# Side-chain edits in a nanobody against an Anaerotignum recombinase family protein

The starting design is a nanobody whose three binding loops (CDRs) sit against a mostly helical patch on a recombinase family protein from Anaerotignum. All structures and binding outcomes here are computed, and none comes from an assay. Numbering runs sequentially along each chain, not by an antibody scheme.

Target sequence: MQRHIPLGYCVAQGKAQIDPENSQVVQAIYQAYDNGASCNAIAKDLTAKGIRTANQKAVWHCCMVGKILENKKYLGDGFYPKMIEEALFQRVQNRRKERAEKLGKSKHPKRA

Starting nanobody: QVQLVESGGGLVQSGDSLRLSCTASGRLFIFGTVGWYRQAPGKRRELVADISLLDLTNYADSVKGRFTISRDNTKDTVYLQMNSLKPEDTAVYYCNAKRQNSDEEYWGKGTQVTVSS

In CDR1, Arg27 forms a salt bridge with target Glu21, which Phe29 and Ile30 also touch, and Gly32 makes a backbone hydrogen bond to target Gln24. In CDR2, Leu53 and Leu54 cover nonpolar residues around target Ala28, Asp55 pairs with target Lys49, and Leu56 meets target Gln31 and Asn35. CDR3 uses Arg99, Gln100 and Asn101 to reach target Pro20, Gln24, Gln27 and Met83. This design is the first lead, and each variant is built on the current lead.

## Leu53 to Asn

Owing to Leu53 to Asn, the modelled complex weakens sharply. Leucine lies against target Val25 and Ala28, whereas the variant has no reliable pose. A polar amide is probably a poor partner for these nonpolar side chains.

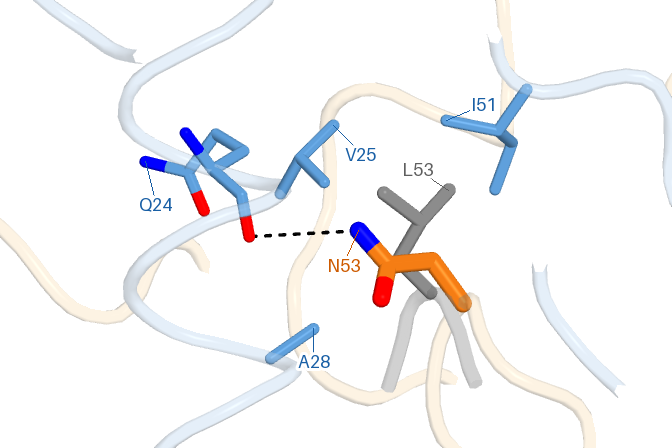
Leu53 to Asn near target Gln24, Val25 and Ala28, with the old side chain gray, the new one orange and target residues blue. Here and below, any dashes link polar atoms that lie close in one sampled model; a bond that most other predictions lack is treated as absent in the text.

## Gly32 to Glu and Leu53 to Ile

With Gly32 to Glu and Leu53 to Ile, the binder is predicted to rank far below the current lead. No dependable pose remains. Glutamate may crowd the backbone bond to target Gln24, or isoleucine's branching may fit poorly against target Val25.

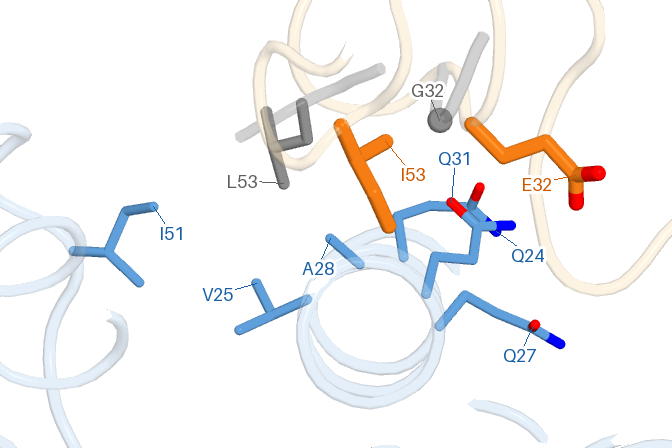
Gly32 to Glu and Leu53 to Ile, overlaid on the earlier pose, near target Gln24, Val25 and Ala28.

## Leu54 to Val

For Leu54 to Val, the prediction is greatly reduced binding, with no settled pose. Leucine reaches target Ala28, Ile29, Leu46 and Lys49, spanning two helices. Valine is also nonpolar but shorter, so this site seems sensitive to shape.

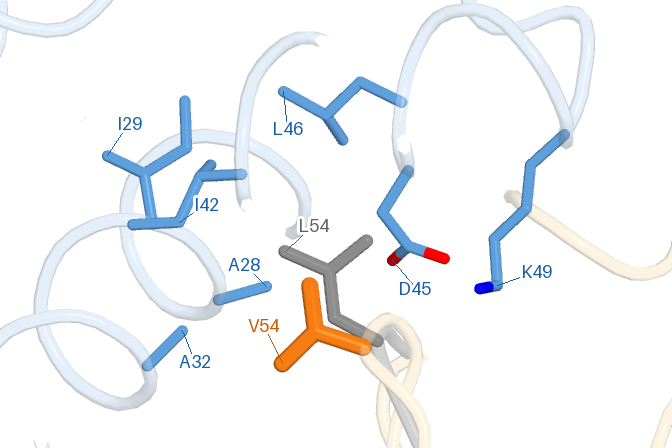
Leu54 to Val near target Ala28, Ile29, Leu46 and Lys49.

## Ile30 to Phe

Computed binding strength for Ile30 to Phe is higher than for the current lead. The ring keeps the contact with target Glu21 and adds target Val25, plausibly burying more nonpolar surface. Binder Asp55 also comes near the like-charged target Asp45. This variant becomes the lead.

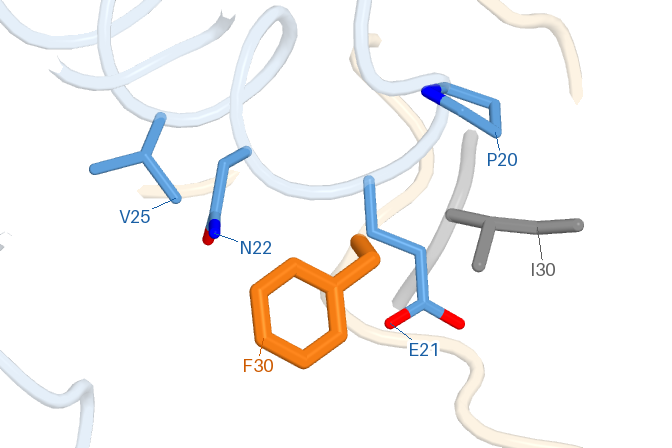
Ile30 to Phe near target Glu21 and Val25.

## Leu56 to Phe

Judged against the current lead, Leu56 to Phe gives a looser predicted hold. The ring adds target Ala32 to the existing Asn35 contact, but binder Leu54 loses target Ile29. The bulk may shift CDR2, and easing the Asp55 charge conflict apparently does not compensate. The lead stands.

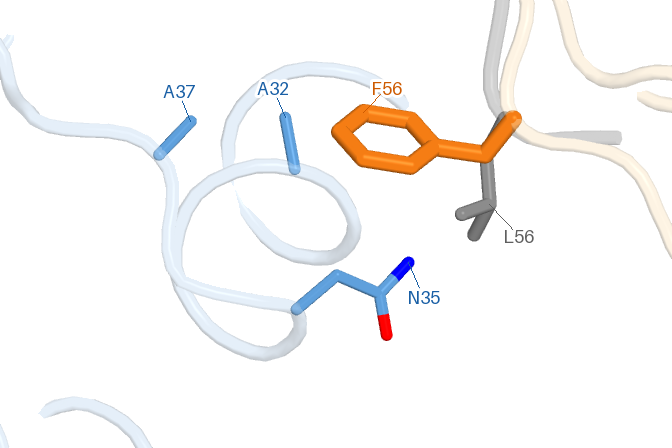
Leu56 to Phe near target Ala32 and Asn35.

## Arg27 to Tyr and Leu53 to Val

Arg27 to Tyr with Leu53 to Val is computed to reduce affinity strongly, leaving the pose uncertain. Tyrosine cannot form the salt bridge to target Glu21, and valine has less reach toward target Gln24, Val25 and Ala28. Either could be responsible.

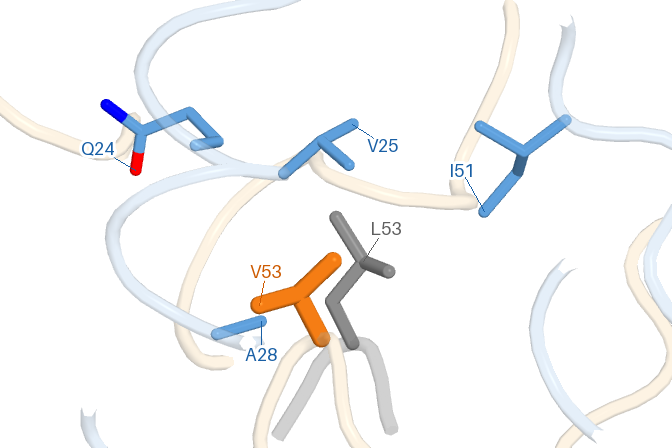
Leu53 to Val, overlaid on the earlier pose, near target Gln24, Val25 and Ala28.

## Phe30 to Ile and Leu54 to Phe

Phe30 to Ile and Leu54 to Phe together weaken the predicted complex greatly, and its placement becomes unreliable. The starting design docks with Ile30, so the lost pose points to Phe54, probably too bulky beside target Ile29 and Leu46.

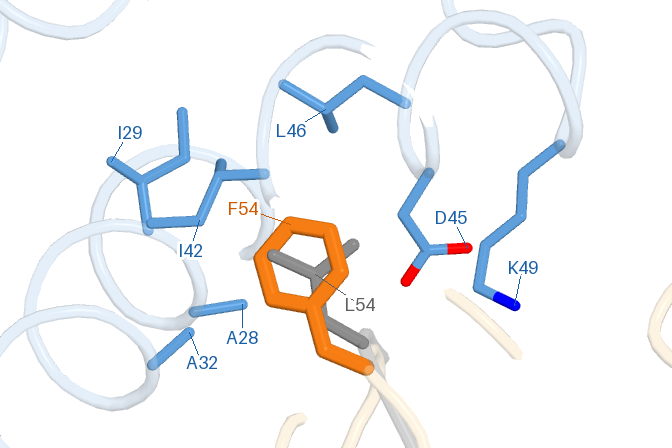
Leu54 to Phe near target Ala28, Ile29 and Leu46.

## Phe30 to Met and Leu53 to Asn

With Phe30 to Met and Leu53 to Asn, the binder is expected to rank well below the current lead. Both replaced residues touch target Val25, and no clear pose survives. Asn53 alone already had that effect, so little is learned about methionine.

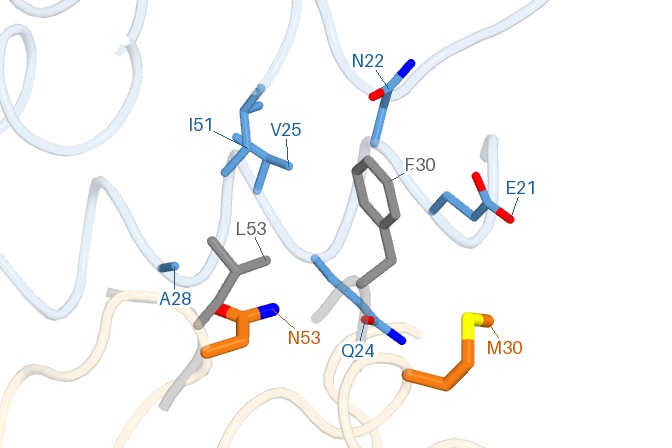
Phe30 to Met and Leu53 to Asn near target Glu21, Val25 and Ala28.

## Arg27 to Leu

For Arg27 to Leu, the prediction is much weaker binding and no trustworthy pose. Uncharged leucine cannot pair with target Glu21, which suggests that the salt bridge anchors CDR1.

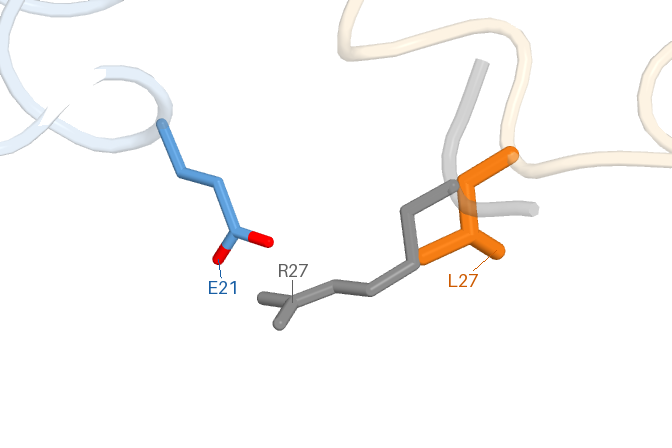
Arg27 to Leu near target Glu21.

## Phe29 to Ser and Phe30 to Ser

Predicted binding strength for Phe29 to Ser with Phe30 to Ser is about level with the current lead, which is retained. Position 29 loses target Ile51, and position 30 keeps target Glu21 but loses Val25. Binder Arg99 loses its bond to target Pro20, while Asn101 gains one to target Gln27 and the Asp55 charge conflict eases. These shifts may cancel, and neither ring appears indispensable.

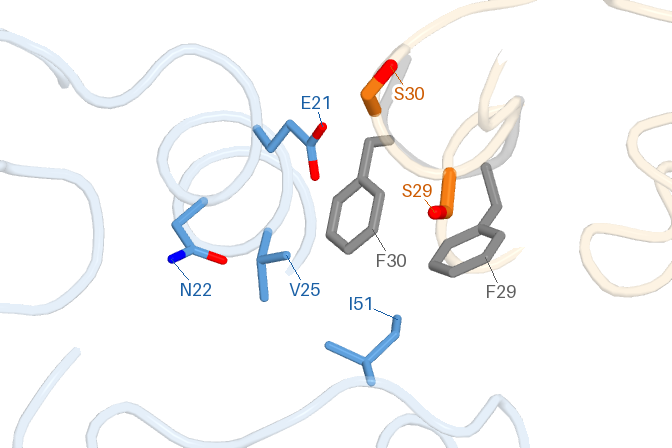
Phe29 to Ser and Phe30 to Ser near target Glu21, Val25 and Ile51.

## Leu56 to Gln and Arg99 to Met

Against the current lead, Leu56 to Gln with Arg99 to Met has a far looser modelled hold. Position 56 trades target Asn35 for Ala32. Methionine still touches target Pro20 and Gln24 but lacks arginine's hydrogen bond to the Pro20 backbone. Binder Leu53 also swaps target Gln24 for Ile51, and Asn101 gains contacts, so the cause is unresolved.

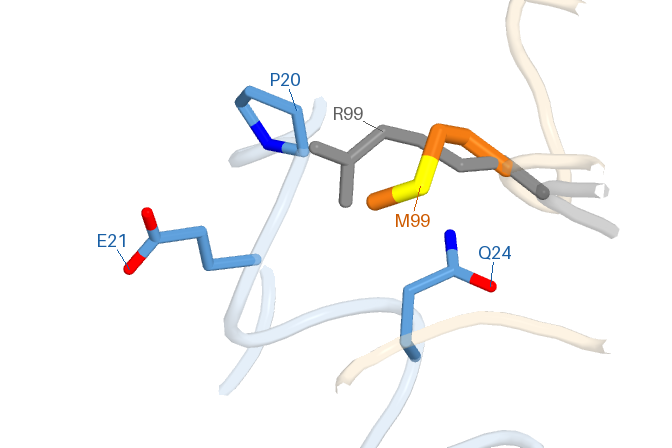
Arg99 to Met near target Pro20, Glu21 and Gln24.

## Phe29 to Ser and Gln100 to His

Phe29 to Ser with Gln100 to His is predicted to enhance affinity, and both edits carry forward. Serine gives up target Ile51 for a hydrogen bond to target Glu21. Histidine preserves the backbone bond to target Gln24 and the contact with Gln27, while binder Leu53 loses target Ala28. The new bond may help, but neither edit is isolated.

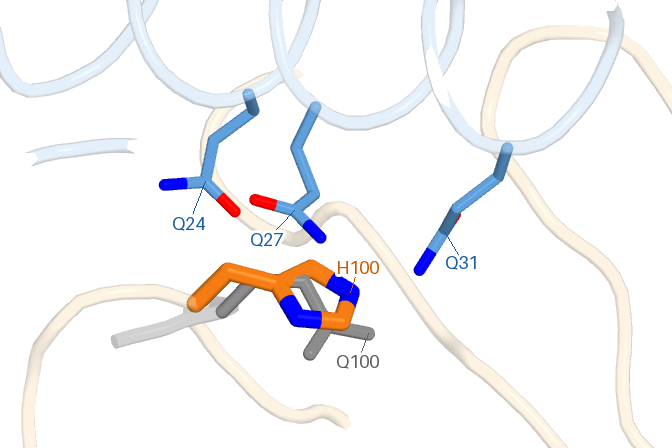
Gln100 to His near target Gln24, Gln27 and Gln31.

## Gly32 to Leu and Leu53 to Pro

Owing to Gly32 to Leu and Leu53 to Pro, the computed complex weakens severely and has no defined pose. Added bulk may obstruct position 32's bond to target Gln24, while proline constrains CDR2 and removes the leucine covering target Val25.

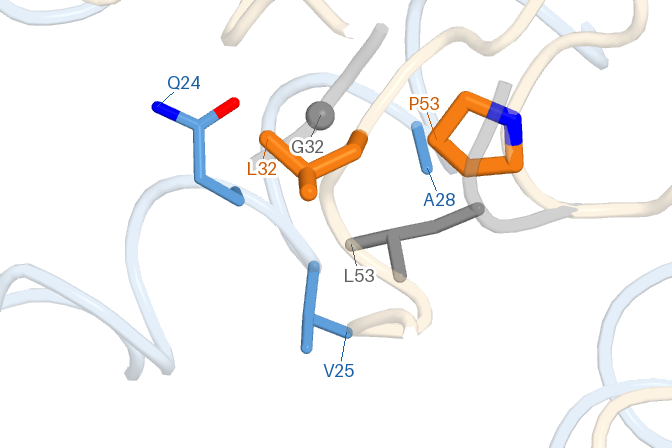
Gly32 to Leu and Leu53 to Pro near target Gln24, Val25 and Ala28.

## Arg99 to Tyr

With Arg99 to Tyr, the binder is predicted to rank below the current lead. Arginine by now touches only target Gln24, as does tyrosine, so the contacts do not explain the decline.

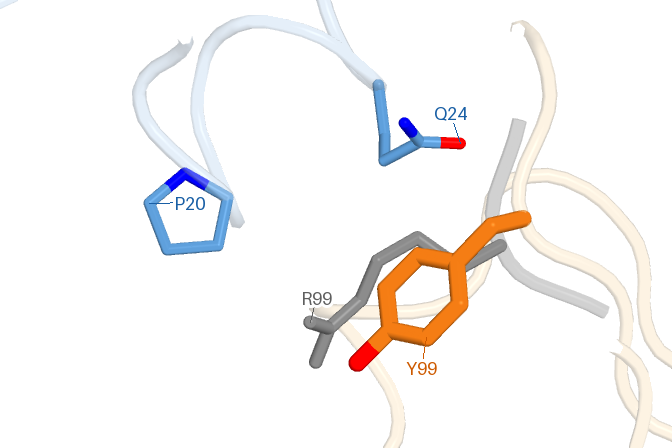
Arg99 to Tyr near target Pro20 and Gln24.

## Phe31 to Tyr and Leu56 to Thr

For Phe31 to Tyr with Leu56 to Thr, the prediction is enhanced binding, making this the lead. Either ring at 31 only grazes target Gln24. Threonine keeps target Asn35 but drops Gln31. A compact, partly polar residue may suit this polar edge, though either edit could supply the gain.

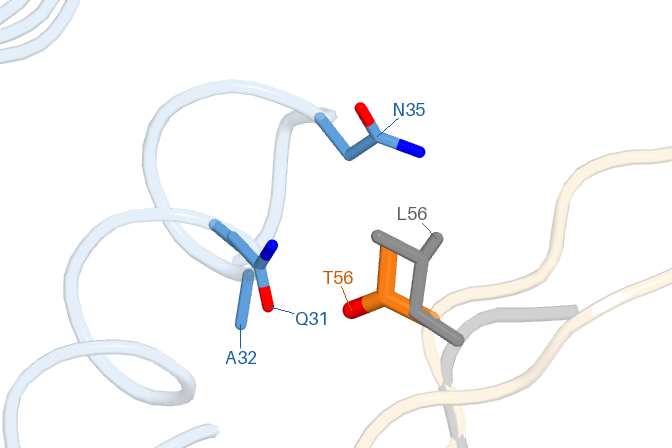
Leu56 to Thr near target Gln31, Ala32 and Asn35.

## Leu54 to Ala and Asn101 to Ser

Expected binding strength for Leu54 to Ala with Asn101 to Ser is far lower than for the current lead, and the pose is indeterminate. Alanine probably leaves a gap by target Ile29 and Leu46, and serine may fall short of asparagine's bond to the target Met83 backbone.

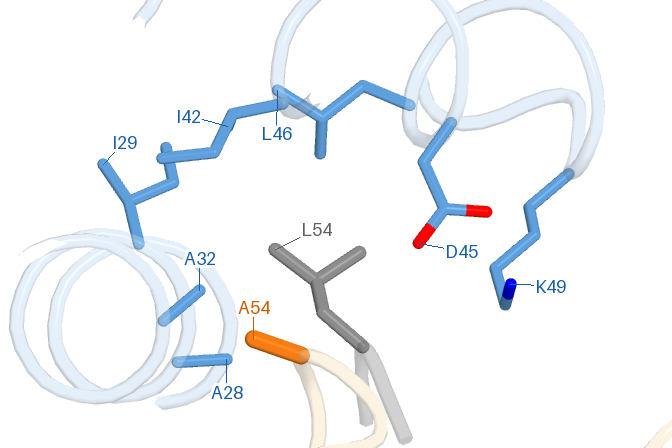
Leu54 to Ala, overlaid on the earlier pose, near target Ala28, Ile29 and Leu46.

## Ser29 to Pro and Thr56 to Ser

Relative to the current lead, Ser29 to Pro with Thr56 to Ser has a much looser predicted hold. Proline loses the hydrogen bond to target Glu21 and makes no lasting contact, although Ser56 bonds to target Asn35 and binder Leu53 regains target Ala28. Proline may distort CDR1, but the edits are not separated.

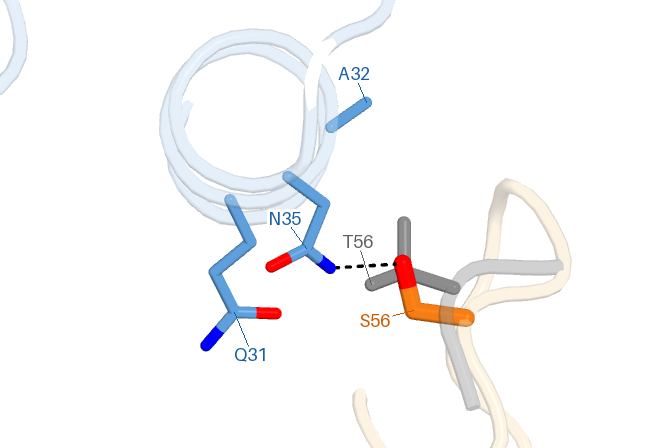
Thr56 to Ser near target Gln31, Ala32 and Asn35.

## Leu53 to Lys

Leu53 to Lys is computed to reduce affinity greatly, with no credible pose. Leucine's contacts are target Gln24 and Val25, neither of which offers a countercharge, so burying lysine there is probably costly.

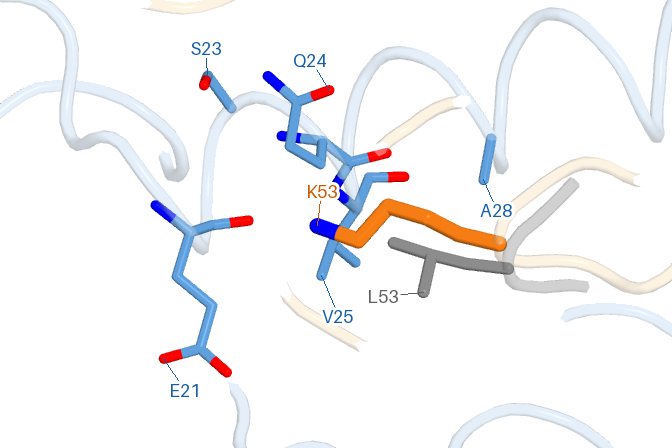
Leu53 to Lys, overlaid on the earlier pose, near target Gln24, Val25 and Ala28.

## Leu54 to Glu

Owing to Leu54 to Glu, the modelled complex weakens drastically and cannot be placed reliably. A carboxylate likely suits the nonpolar site of target Ala28, Ile29 and Leu46 poorly, especially with target Asp45 nearby.

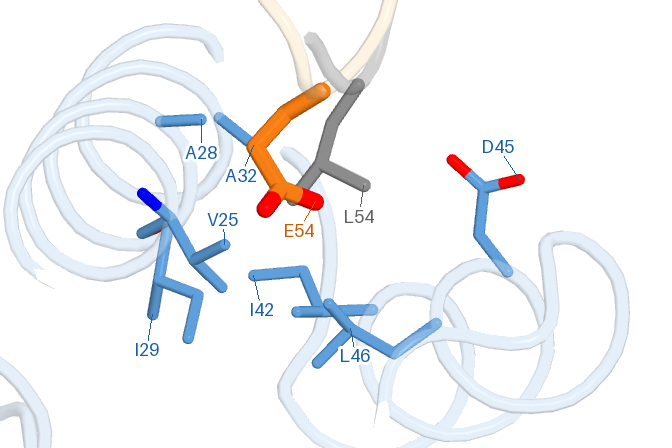
Leu54 to Glu, overlaid on the earlier pose, near target Ile29, Asp45 and Leu46.

## The final design

The best design carries Phe29 to Ser, Ile30 to Phe, Phe31 to Tyr, Leu56 to Thr and Gln100 to His. It is predicted to bind far better than the start, with a confidently modelled interface.

Final nanobody: QVQLVESGGGLVQSGDSLRLSCTASGRLSFYGTVGWYRQAPGKRRELVADISLLDTTNYADSVKGRFTISRDNTKDTVYLQMNSLKPEDTAVYYCNAKRHNSDEEYWGKGTQVTVSS

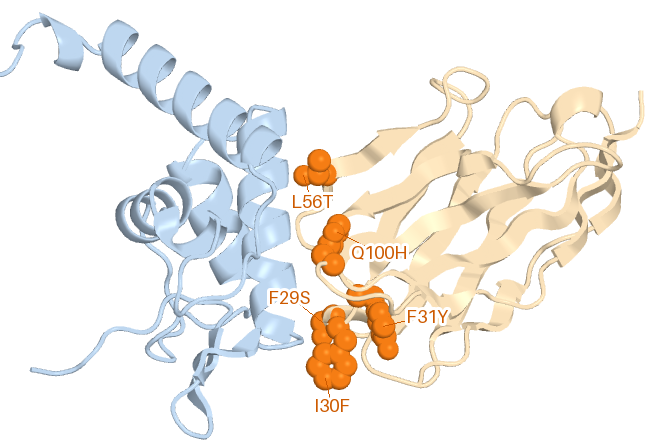
The final complex, with the target pale blue, the binder pale orange and side chains that differ from the start as orange spheres.

## What the target wants

The predictions favor leucine at binder positions 53 and 54, against target Val25 and the Ala28, Ile29 and Leu46 site. Every variant replacing either loses its pose, even with another nonpolar residue, although several carry a second edit.

Around target Glu21, they favor a positive charge at binder position 27 and phenylalanine over isoleucine at 30. A hydrogen-bonding serine at 29 appears in the best design, as do Tyr31, Thr56 and His100, but each arrives in a pair and has no individual credit.

That design also keeps backbone bonds from Gly32 and His100 to target Gln24, Arg99 against the same residue, Asn101 bonded to the target Met83 backbone, and Asp55 paired with target Lys49 despite nearby Asp45. Gly32 and Asn101 are changed only alongside a key leucine, and Asp55 never, so their importance is uncertain.

The predictions argue against polar, charged or reshaped side chains at binder positions 53 and 54, loss of the charge at 27, and aromatic bulk at 56 or 99.